# Reviewing a nanobody against a Pseudoalteromonas antitoxin-domain protein

The starting design was a 124-residue nanobody lying across helices and loops of its target, an antitoxin Xre/MbcA/ParS toxin-binding domain-containing protein from Pseudoalteromonas.

Target sequence, possibly a single domain: MDKHTNNILQQDPRKAARIALKVFLNIMDAWGVNLEQRQVFLSSPDRNEFEQWQQGNVESMNRDVIIRISYIIGIYKGLGLIFNDRSMADEWVNKPNKEFNDQSALEFMLGGDIEQLKQVREFVDGPFNFS

Starting nanobody: QVQLQESGGGLVQAGGSLRLSCTVSGRIFRFSPMGWFRQAAGKGREFVAAMRLSDGSTYHTDSVKGRFTISKDSAKNTMYLQMNSLKPEDTAVYYCAHWDGDFFLGLEEFYENWGQGTQVTVSS

Here is the predicted structure of the unmutated complex.
Amino acid sequence: MDKHTNNILQQDPRKAARIALKVFLNIMDAWGVNLEQRQVFLSSPDRNEFEQWQQGNVESMNRDVIIRISYIIGIYKGLGLIFNDRSMADEWVNKPNKEFNDQSALEFMLGGDIEQLKQVREFVDGPFNFS
Amino acid sequence: QVQLQESGGGLVQAGGSLRLSCTVSGRIFRFSPMGWFRQAAGKGREFVAAMRLSDGSTYHTDSVKGRFTISKDSAKNTMYLQMNSLKPEDTAVYYCAHWDGDFFLGLEEFYENWGQGTQVTVSS
């Protein structure tokens, strides 16, 4: 087997899921998101699966969960480009926002629909295309 | 709705060059990848190269490394695949693709939006 195979080019879906989940959990810590709320973000996996994921043990992850995690990571990264101070960037998700019906972005995203995650991602990214 | 359109394919002799274009319309996310895949007649679609738009990092499958270069022109909303030193085995329909995620640049199953493809034929 060709040992120089790049992780990204032939990335094991299980390894990729573990990396994405680890980044997600670090963001949850940074935003102060509790375990029950994290379960909502992850599309409400069953209790045993969720507990395994919290320990970093993941065998597979469906596409819906992966895209949800990707939206959240994208929001986190995008906020870091907007704010010079990471604590201000992390605080933003908890401030009421007229764009989200006077809810915070976090409260809005906790509605549980993948489209709500996408809308916050779009707002943070702004009118971006190829830039 | 993201729409992708490939162009620049054609017939070329071995050793020649072609430049493929992928024009993007609609919204794509800053950190999401774009990729090039290809499908030879009677075979599955395989990864060629990908680019993460945010930092410009690129990845190439081993068989094209050093010969193909992926790049972008943000003013034209276009991604390019410069193909040099072409070989008959590079003959395929080439597709550009996109998805909203991150981390999985070369994994076909994650790409959601696909162009219609452009034929590249390399004669010996």
């Amino acid at each position: 087997m060709d040992k120089h195979t790049n992780n990204i080019l032939q990335q094991d879906p299980r390894k990729a899921a573990r990396i994405a989940l680890k980044v997600f959990l670090n963001i949850m810590d940074a935003w102060g998101v509790n375990l029950e709320q994290r379960q909502v973000f992850l599309s409400s996996p069953d209790r045993n699966e969720f507990e395994q994921w919290q320990q970093g043990n993941v065998e597979s992850m469906n596409r819906d969960v992966i895209i949800r995690i990707s939206y959240i990571i994208g929001i986190y990264k995008g906020l870091g480009l907007i704010f010079n101070d990471r604590s201000m960037a992390d605080e933003w998700v908890n401030k009421p926002n007229k764009e989200f019906n006077d809810q915070s972005a976090l409260e809005f995203m906790l509605g549980g629909d993948i489209e709500q995650l996408k809308q916050v991602r779009e707002f943070v990214d702004g009118p971006f295309n190829f830039s | 709705q993201v729409q992708l359109q490939e162009s620049g394919g054609g017939l070329v002799q071995a050793g020649g060059s072609l430049r493929l274009s992928c024009t993007v319309s609609g919204r794509i996310f800053r950190f999401s990848p774009m990729g090039w895949f290809r499908q030879a007649a009677g075979k599955g679609r395989e990864f060629v190269a990908a680019m993460r738009l945010s930092d410009g990092s690129t990845y190439h499958t081993d068989s094209v490394k050093g010969r193909f270069t992926i790049s972008k022109d943000s003013a034209k909303n276009t991604m390019y695949l410069q193909m040099n030193s072409l070989k008959p085995e590079d003959t395929a329909v080439y597709y550009c693709a996109h998805w909203d995620g991150d981390f999985f640049l070369g994994l076909e199953e994650f790409y959601e939006n696909w162009g219609q493809g452009t034929q590249v034929t390399v004669s010996s």

All structures and changes in binding described here were computed, and none was measured. Numbering runs sequentially along each chain and follows no antibody scheme.

In CDR1, the first binding loop, Arg27 and Arg30 formed salt bridges with target Asp125, while Phe29 and Phe31 lay against helices. In CDR3, Trp99, Phe104 and Phe110 gathered around target Ile66, Asp100 hydrogen-bonded to target Tyr71, and Asp102 and Glu112 paired with target Lys77 and Arg63, respectively. CDR2 and the framework met the target's terminal loops at Ile8, Leu9 and Phe130.

## Step 1: serine in place of Phe103, aspartate in place of Glu112

These CDR3 substitutions were predicted to impair binding and were dropped. Phe103 had rested on target Ala20 and Ile73, whereas serine touched Ile8. Aspartate preserved the salt bridge to target Arg63. Lost hydrophobic packing seems the likelier cause, although neither substitution was tried alone.

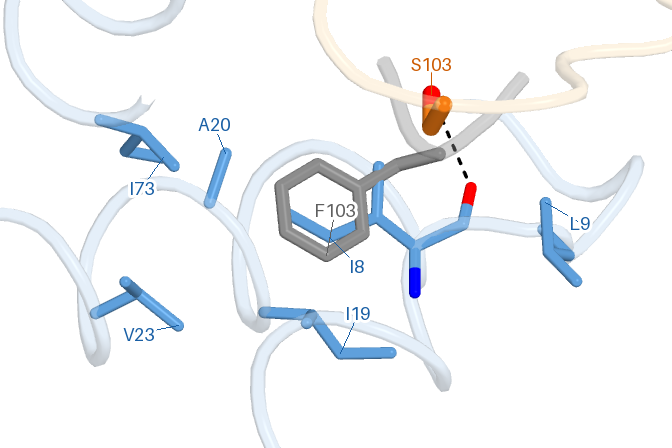
Serine (orange) in place of Phe103 (gray), with target residues including Ile8, Ala20 and Ile73 in blue. Only one of the repeated predictions is pictured each time, with dashes for its possible hydrogen bonds; only those that persist from model to model count as bonds in the text.

## Step 2: valine in place of Tyr111

Valine left predicted binding about the same, so the starting design remained the running best. The CDR3 tyrosine had only grazed target Arg63. Valine hydrogen-bonded to that residue through its backbone, but packing lost elsewhere, including binder Trp99 against target Ile66, may have offset this.

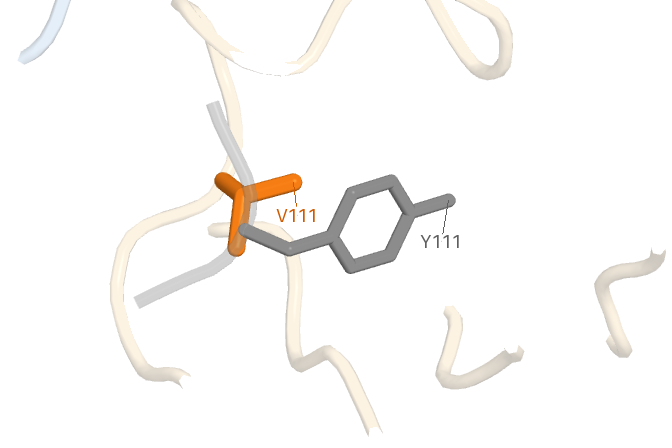
Valine in place of Tyr111, with no target residue near enough to draw.

## Step 3: phenylalanine in place of Gly101

The calculation disfavored phenylalanine at this CDR3 position, and glycine stayed. The ring leaned on target Ser70, which glycine had scarcely reached, but binder Arg27 lost its salt bridge to target Asp125 and binder Phe110 its backbone hydrogen bond to target Arg63. The bulk probably shifted the nanobody's seating.

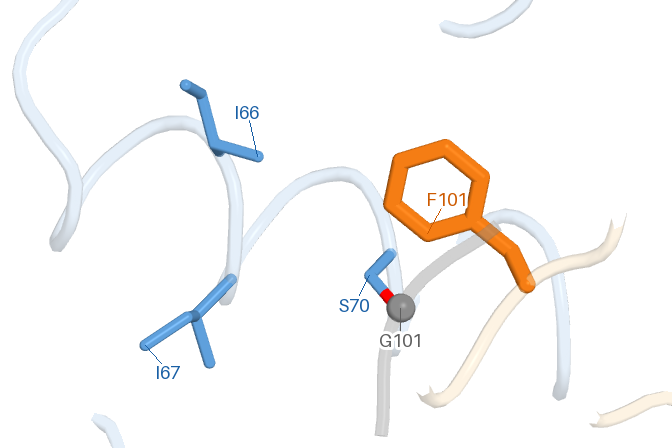
Phenylalanine in place of Gly101, beside target Ile66, Ile67 and Ser70.

## Step 4: valine in place of Tyr59

This CDR2 substitution was predicted to improve binding and entered the running best. Tyrosine had covered target Ile8 and Leu9; valine retained only Leu9. Meanwhile, binder Phe103 moved from target Ala20 to Gln10 and Ala16. A compact hydrophobic side chain may give the target's N-terminal loop more room to settle.

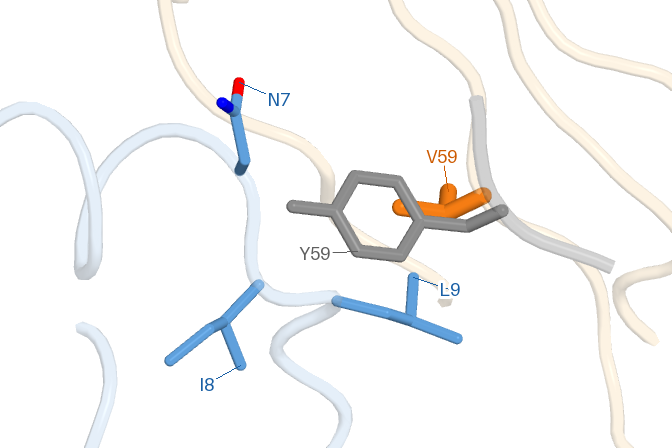
Valine in place of Tyr59, beside target Asn7, Ile8 and Leu9.

## Step 5: phenylalanine in place of Gly101

With Val59 present, phenylalanine again made the modelled interface deteriorate and was discarded. The ring now reached target Ala20, Ile69, Ser70 and Ile73, but binder Phe29, Ser74 and Trp99 each lost packing. Local gains apparently did not repay the wider disturbance.

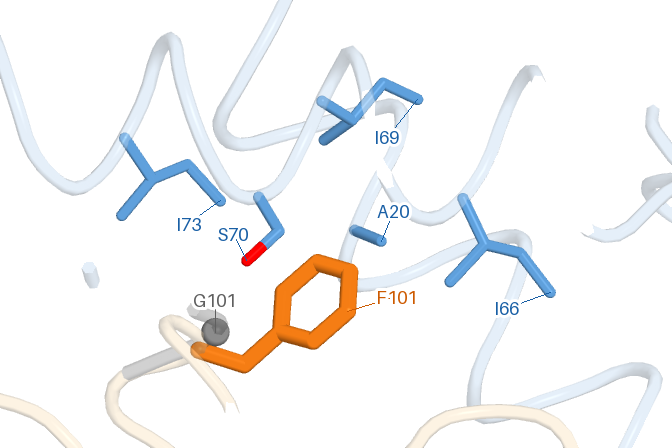
Phenylalanine in place of Gly101 near target Ala20, Ile69, Ser70 and Ile73, with the old binder laid onto the new pose.

## Step 6: glycine in place of Asp100, aspartate in place of Phe104

By the model, this CDR3 variant was far less likely to bind, and neither substitution was kept. Glycine exchanged Asp100's hydrogen bond to target Tyr71 and salt bridge to target Lys118 for a backbone hydrogen bond to target Arg121. Asp104 retained the backbone pairing with target Gln10 but put a charge against hydrophobic target Ile8 and Leu9. Either change could have been costly.

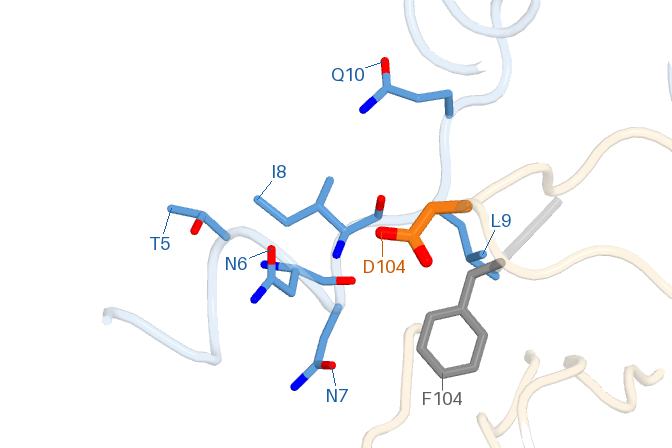
Aspartate in place of Phe104, alongside target Thr5 through Gln10.

## Step 7: glutamine in place of Glu109, lysine in place of Phe110

The calculation strongly disfavored this CDR3 pair, leaving the running best unchanged. Both original residues had made backbone hydrogen bonds to target Arg63, and Phe110 had lain against target Arg63 and Ile66. The variant could not be placed reliably, so its contacts are unknown. Repulsion between lysine and the arginine is only a possibility.

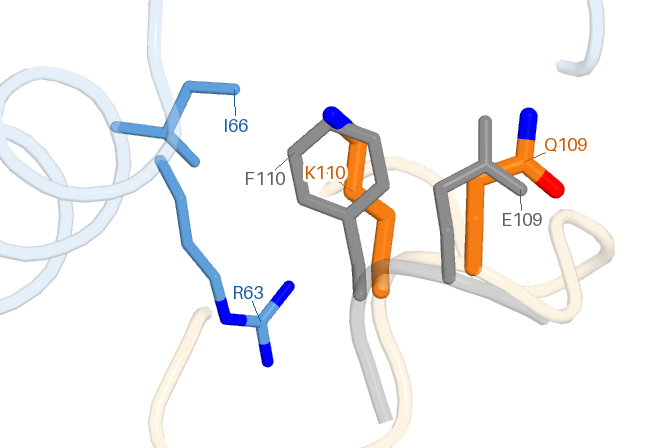
Glutamine in place of Glu109 and lysine in place of Phe110, with target Arg63 and Ile66.

## Step 8: leucine in place of Phe103

The modelled interface improved with leucine, which joined Val59 in the running best. Phenylalanine had touched target Met1, Gln10, Ala16 and Ile66; leucine kept only Ala16. A smaller hydrophobic residue may fit this helical surface more easily, but the contacts alone do not explain the gain.

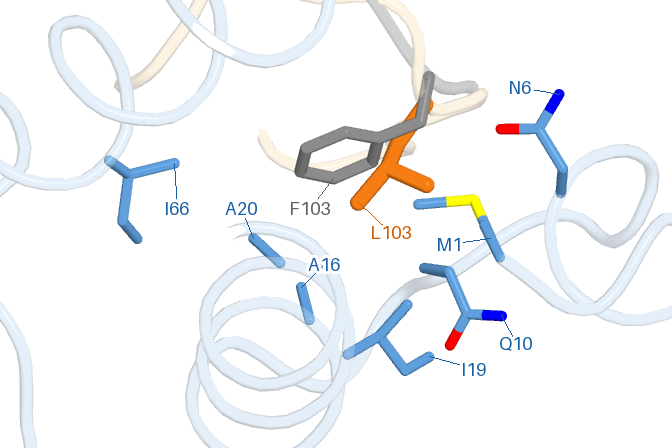
Leucine in place of Phe103, near target Met1, Gln10, Ala16 and Ile66.

## Step 9: leucine in place of Asp100

Leucine here was predicted to impair binding severely and was dropped. It nestled against target Ile67 and Tyr71 but could not reproduce aspartate's hydrogen bond to the tyrosine. Binder Arg30 also lost its salt bridge to target Asp125. Hydrophobic contact seemed a poor replacement for these polar links.

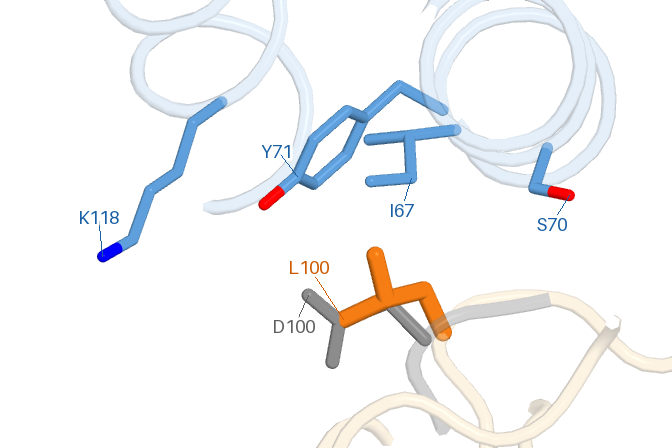
Leucine in place of Asp100, among target Ile67, Ser70, Tyr71 and Lys118.

## Step 10: aspartate in place of Ser57, glutamine in place of Glu112

The calculation favored this pair, and both entered the running best. In CDR2, Asp57 only brushed target Lys3 and Asn7, much as serine had brushed Asn7. In CDR3, Gln112 traded the salt bridge with target Arg63 for packing against target Ile67, and binder Phe110 gained contact with target Pro13. Neither substitution can be credited separately.

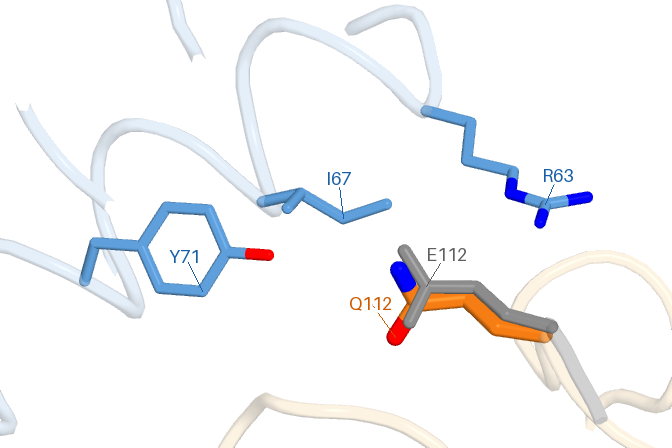
Glutamine in place of Glu112, with target Arg63, Ile67 and Tyr71.

## Step 11: tyrosine in place of Val59

Restoring tyrosine made the modelled interface deteriorate sharply, so valine stayed. The ring met target Gln10 instead of Leu9, and binder Arg52 and Phe104 both lost contacts with target Asn7. This supports the inference that the N-terminal loop accommodates a smaller residue better.

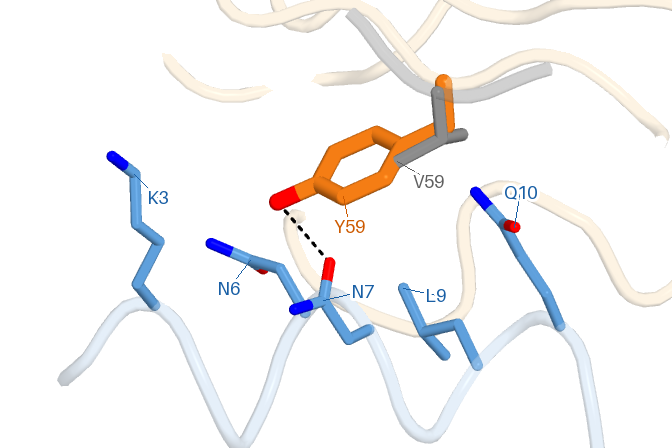
Tyrosine in place of Val59, near target Asn7, Leu9 and Gln10.

## Step 12: valine in place of Tyr111

This time valine was predicted to impair binding greatly, and tyrosine was retained. The backbone hydrogen bond to target Arg63 reappeared, but binder Leu103, Phe104 and Leu105 lost packing against target Ala16, Asn7 and Gln10, respectively. A substitution tolerated in the starting design apparently unsettled the revised CDR3.

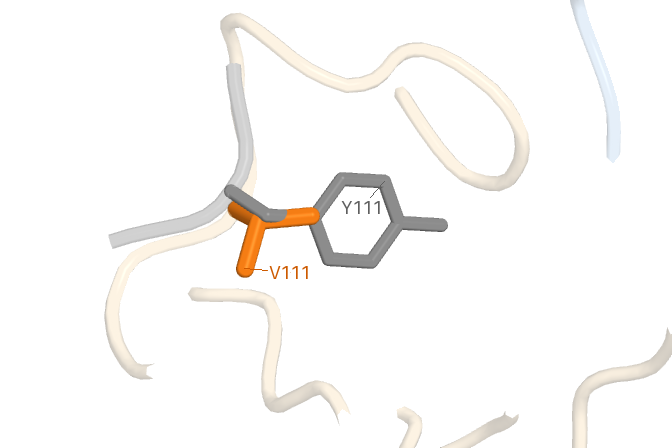
Valine in place of Tyr111, with no target residue within drawing range.

## Step 13: phenylalanine in place of Gly101

On this background, phenylalanine was heavily disfavored by the calculation and was set aside. It pressed against target Ala20, Ser70 and Ile73, while binder Asp100 lost its hydrogen bond to target Tyr71 and binder Leu103 left target Ala16. Glycine's small size or backbone freedom may let its neighbors sit properly.

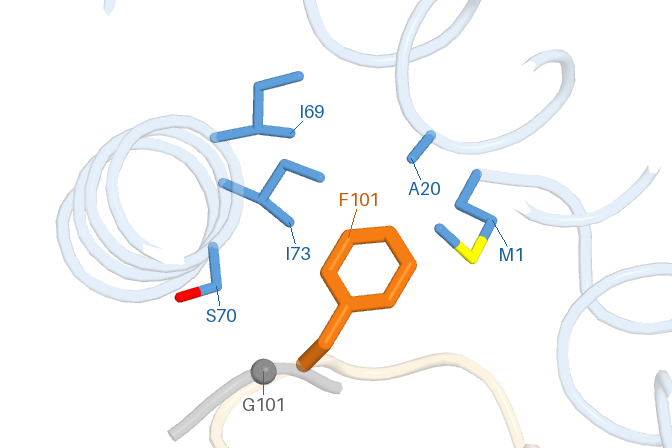
Phenylalanine in place of Gly101, near target Ala20, Ser70 and Ile73.

## Step 14: leucine in place of Asp100

By the model, leucine again left the nanobody far less likely to bind, and aspartate stayed. Leucine touched target Ser70, giving up both the hydrogen bond and the packing with target Tyr71. Every replacement of Asp100 had removed that bond, suggesting that it mattered.

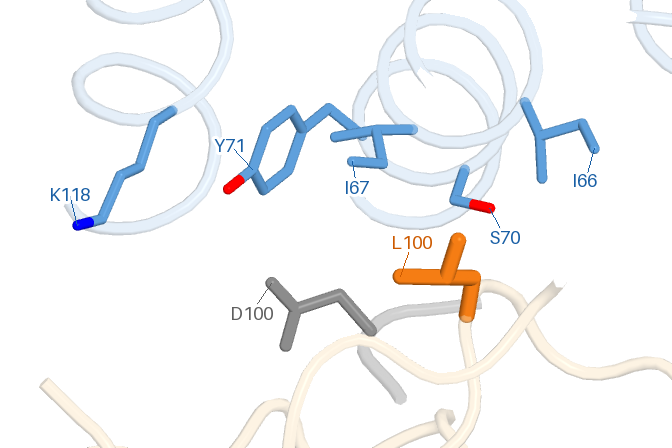
Leucine in place of Asp100, near target Ile67, Ser70 and Tyr71.

## Step 15: tyrosine in place of Phe31

The modelled interface deteriorated with this CDR1 substitution, which was not kept. Tyrosine held on to target Lys77 and Leu81 but lost Gly78. Glycine lets a flat ring approach a helix closely, and the added hydroxyl may have hindered that fit.

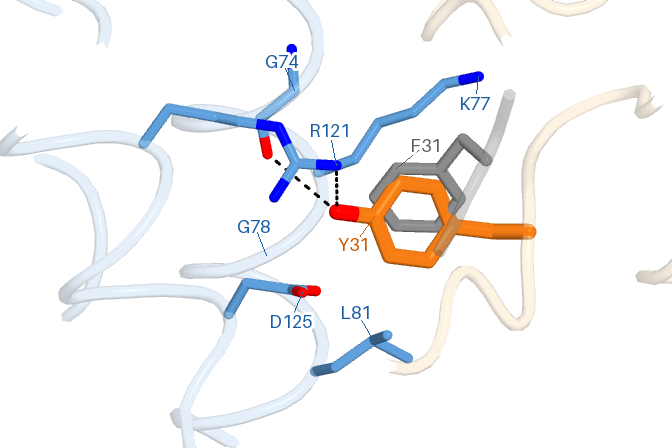
Tyrosine in place of Phe31, beside target Lys77, Gly78 and Leu81.

## Step 16: methionine in place of Glu109

A large loss of binding was predicted for methionine, so the CDR3 glutamate remained. Glutamate had only skimmed target Arg63, whereas methionine settled on target Pro13. Binder Arg52, Val59 and Leu103 lost contacts with target Asn6, Leu9 and Ala16, respectively. The new hydrophobic contact may have displaced the target's N-terminal region.

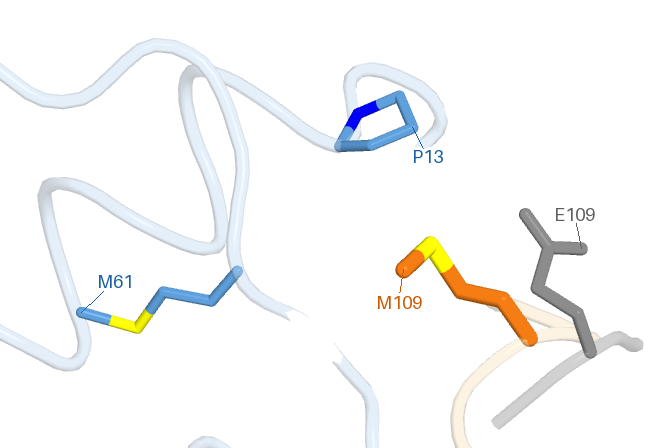
Methionine in place of Glu109, with target Pro13 and Met61.

## The resulting design

The best design overall came from step 10 and carried Asp57, Val59, Leu103 and Gln112. It was predicted to bind far better than the start, with a confidently modelled interface.

Final nanobody: QVQLQESGGGLVQAGGSLRLSCTVSGRIFRFSPMGWFRQAAGKGREFVAAMRLSDGDTVHTDSVKGRFTISKDSAKNTMYLQMNSLKPEDTAVYYCAHWDGDLFLGLEEFYQNWGQGTQVTVSS

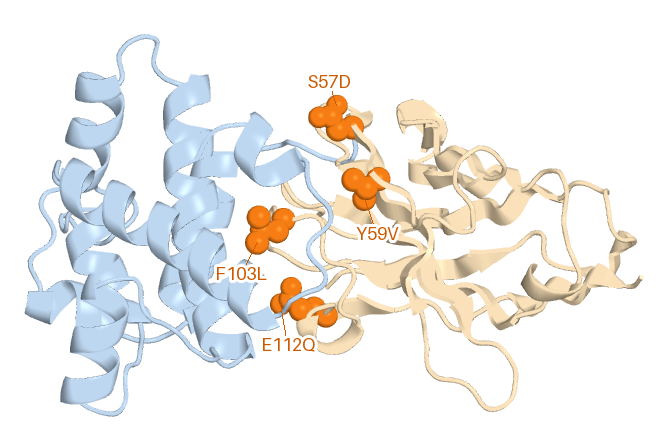
The final complex, with the target pale blue, the binder pale orange and side chains differing from the start as orange spheres.

## What this target wants from a binder

The predictions favor aromatic binder residues against the helices: Phe29 near target Tyr71 and Arg121, Phe31 over target Gly78, and Trp99 and Phe110 on target Ile66. The best design also paired binder Arg30 with target Asp125, binder Asp102 with target Lys77, and binder Asp100 with target Tyr71, though only the last of these pairings was probed directly. Binder Val24, Leu53 and Asn77 surrounded target Phe130.

Toward the target's N-terminus, the predictions favor modest hydrophobic side chains: binder Val59 on target Leu9 and binder Leu103 on target Ala16. These accompanied hydrogen bonds from binder Arg52 to target Asn6 and Asn7, and from the backbones of binder Phe104 and Gly106 to target Gln10. Binder Asp57 and Gln112 were favored as a pair.

On the binder, the calculations argue against phenylalanine at 101, leucine at 100, tyrosine at 31 or 59, methionine at 109 and, in the improved design, valine at 111. Serine at 103 and charges at 104 or 110 were disfavored too, but were tried only alongside other substitutions. A new local contact often came at the expense of others, so each substitution is best judged across the whole modelled interface.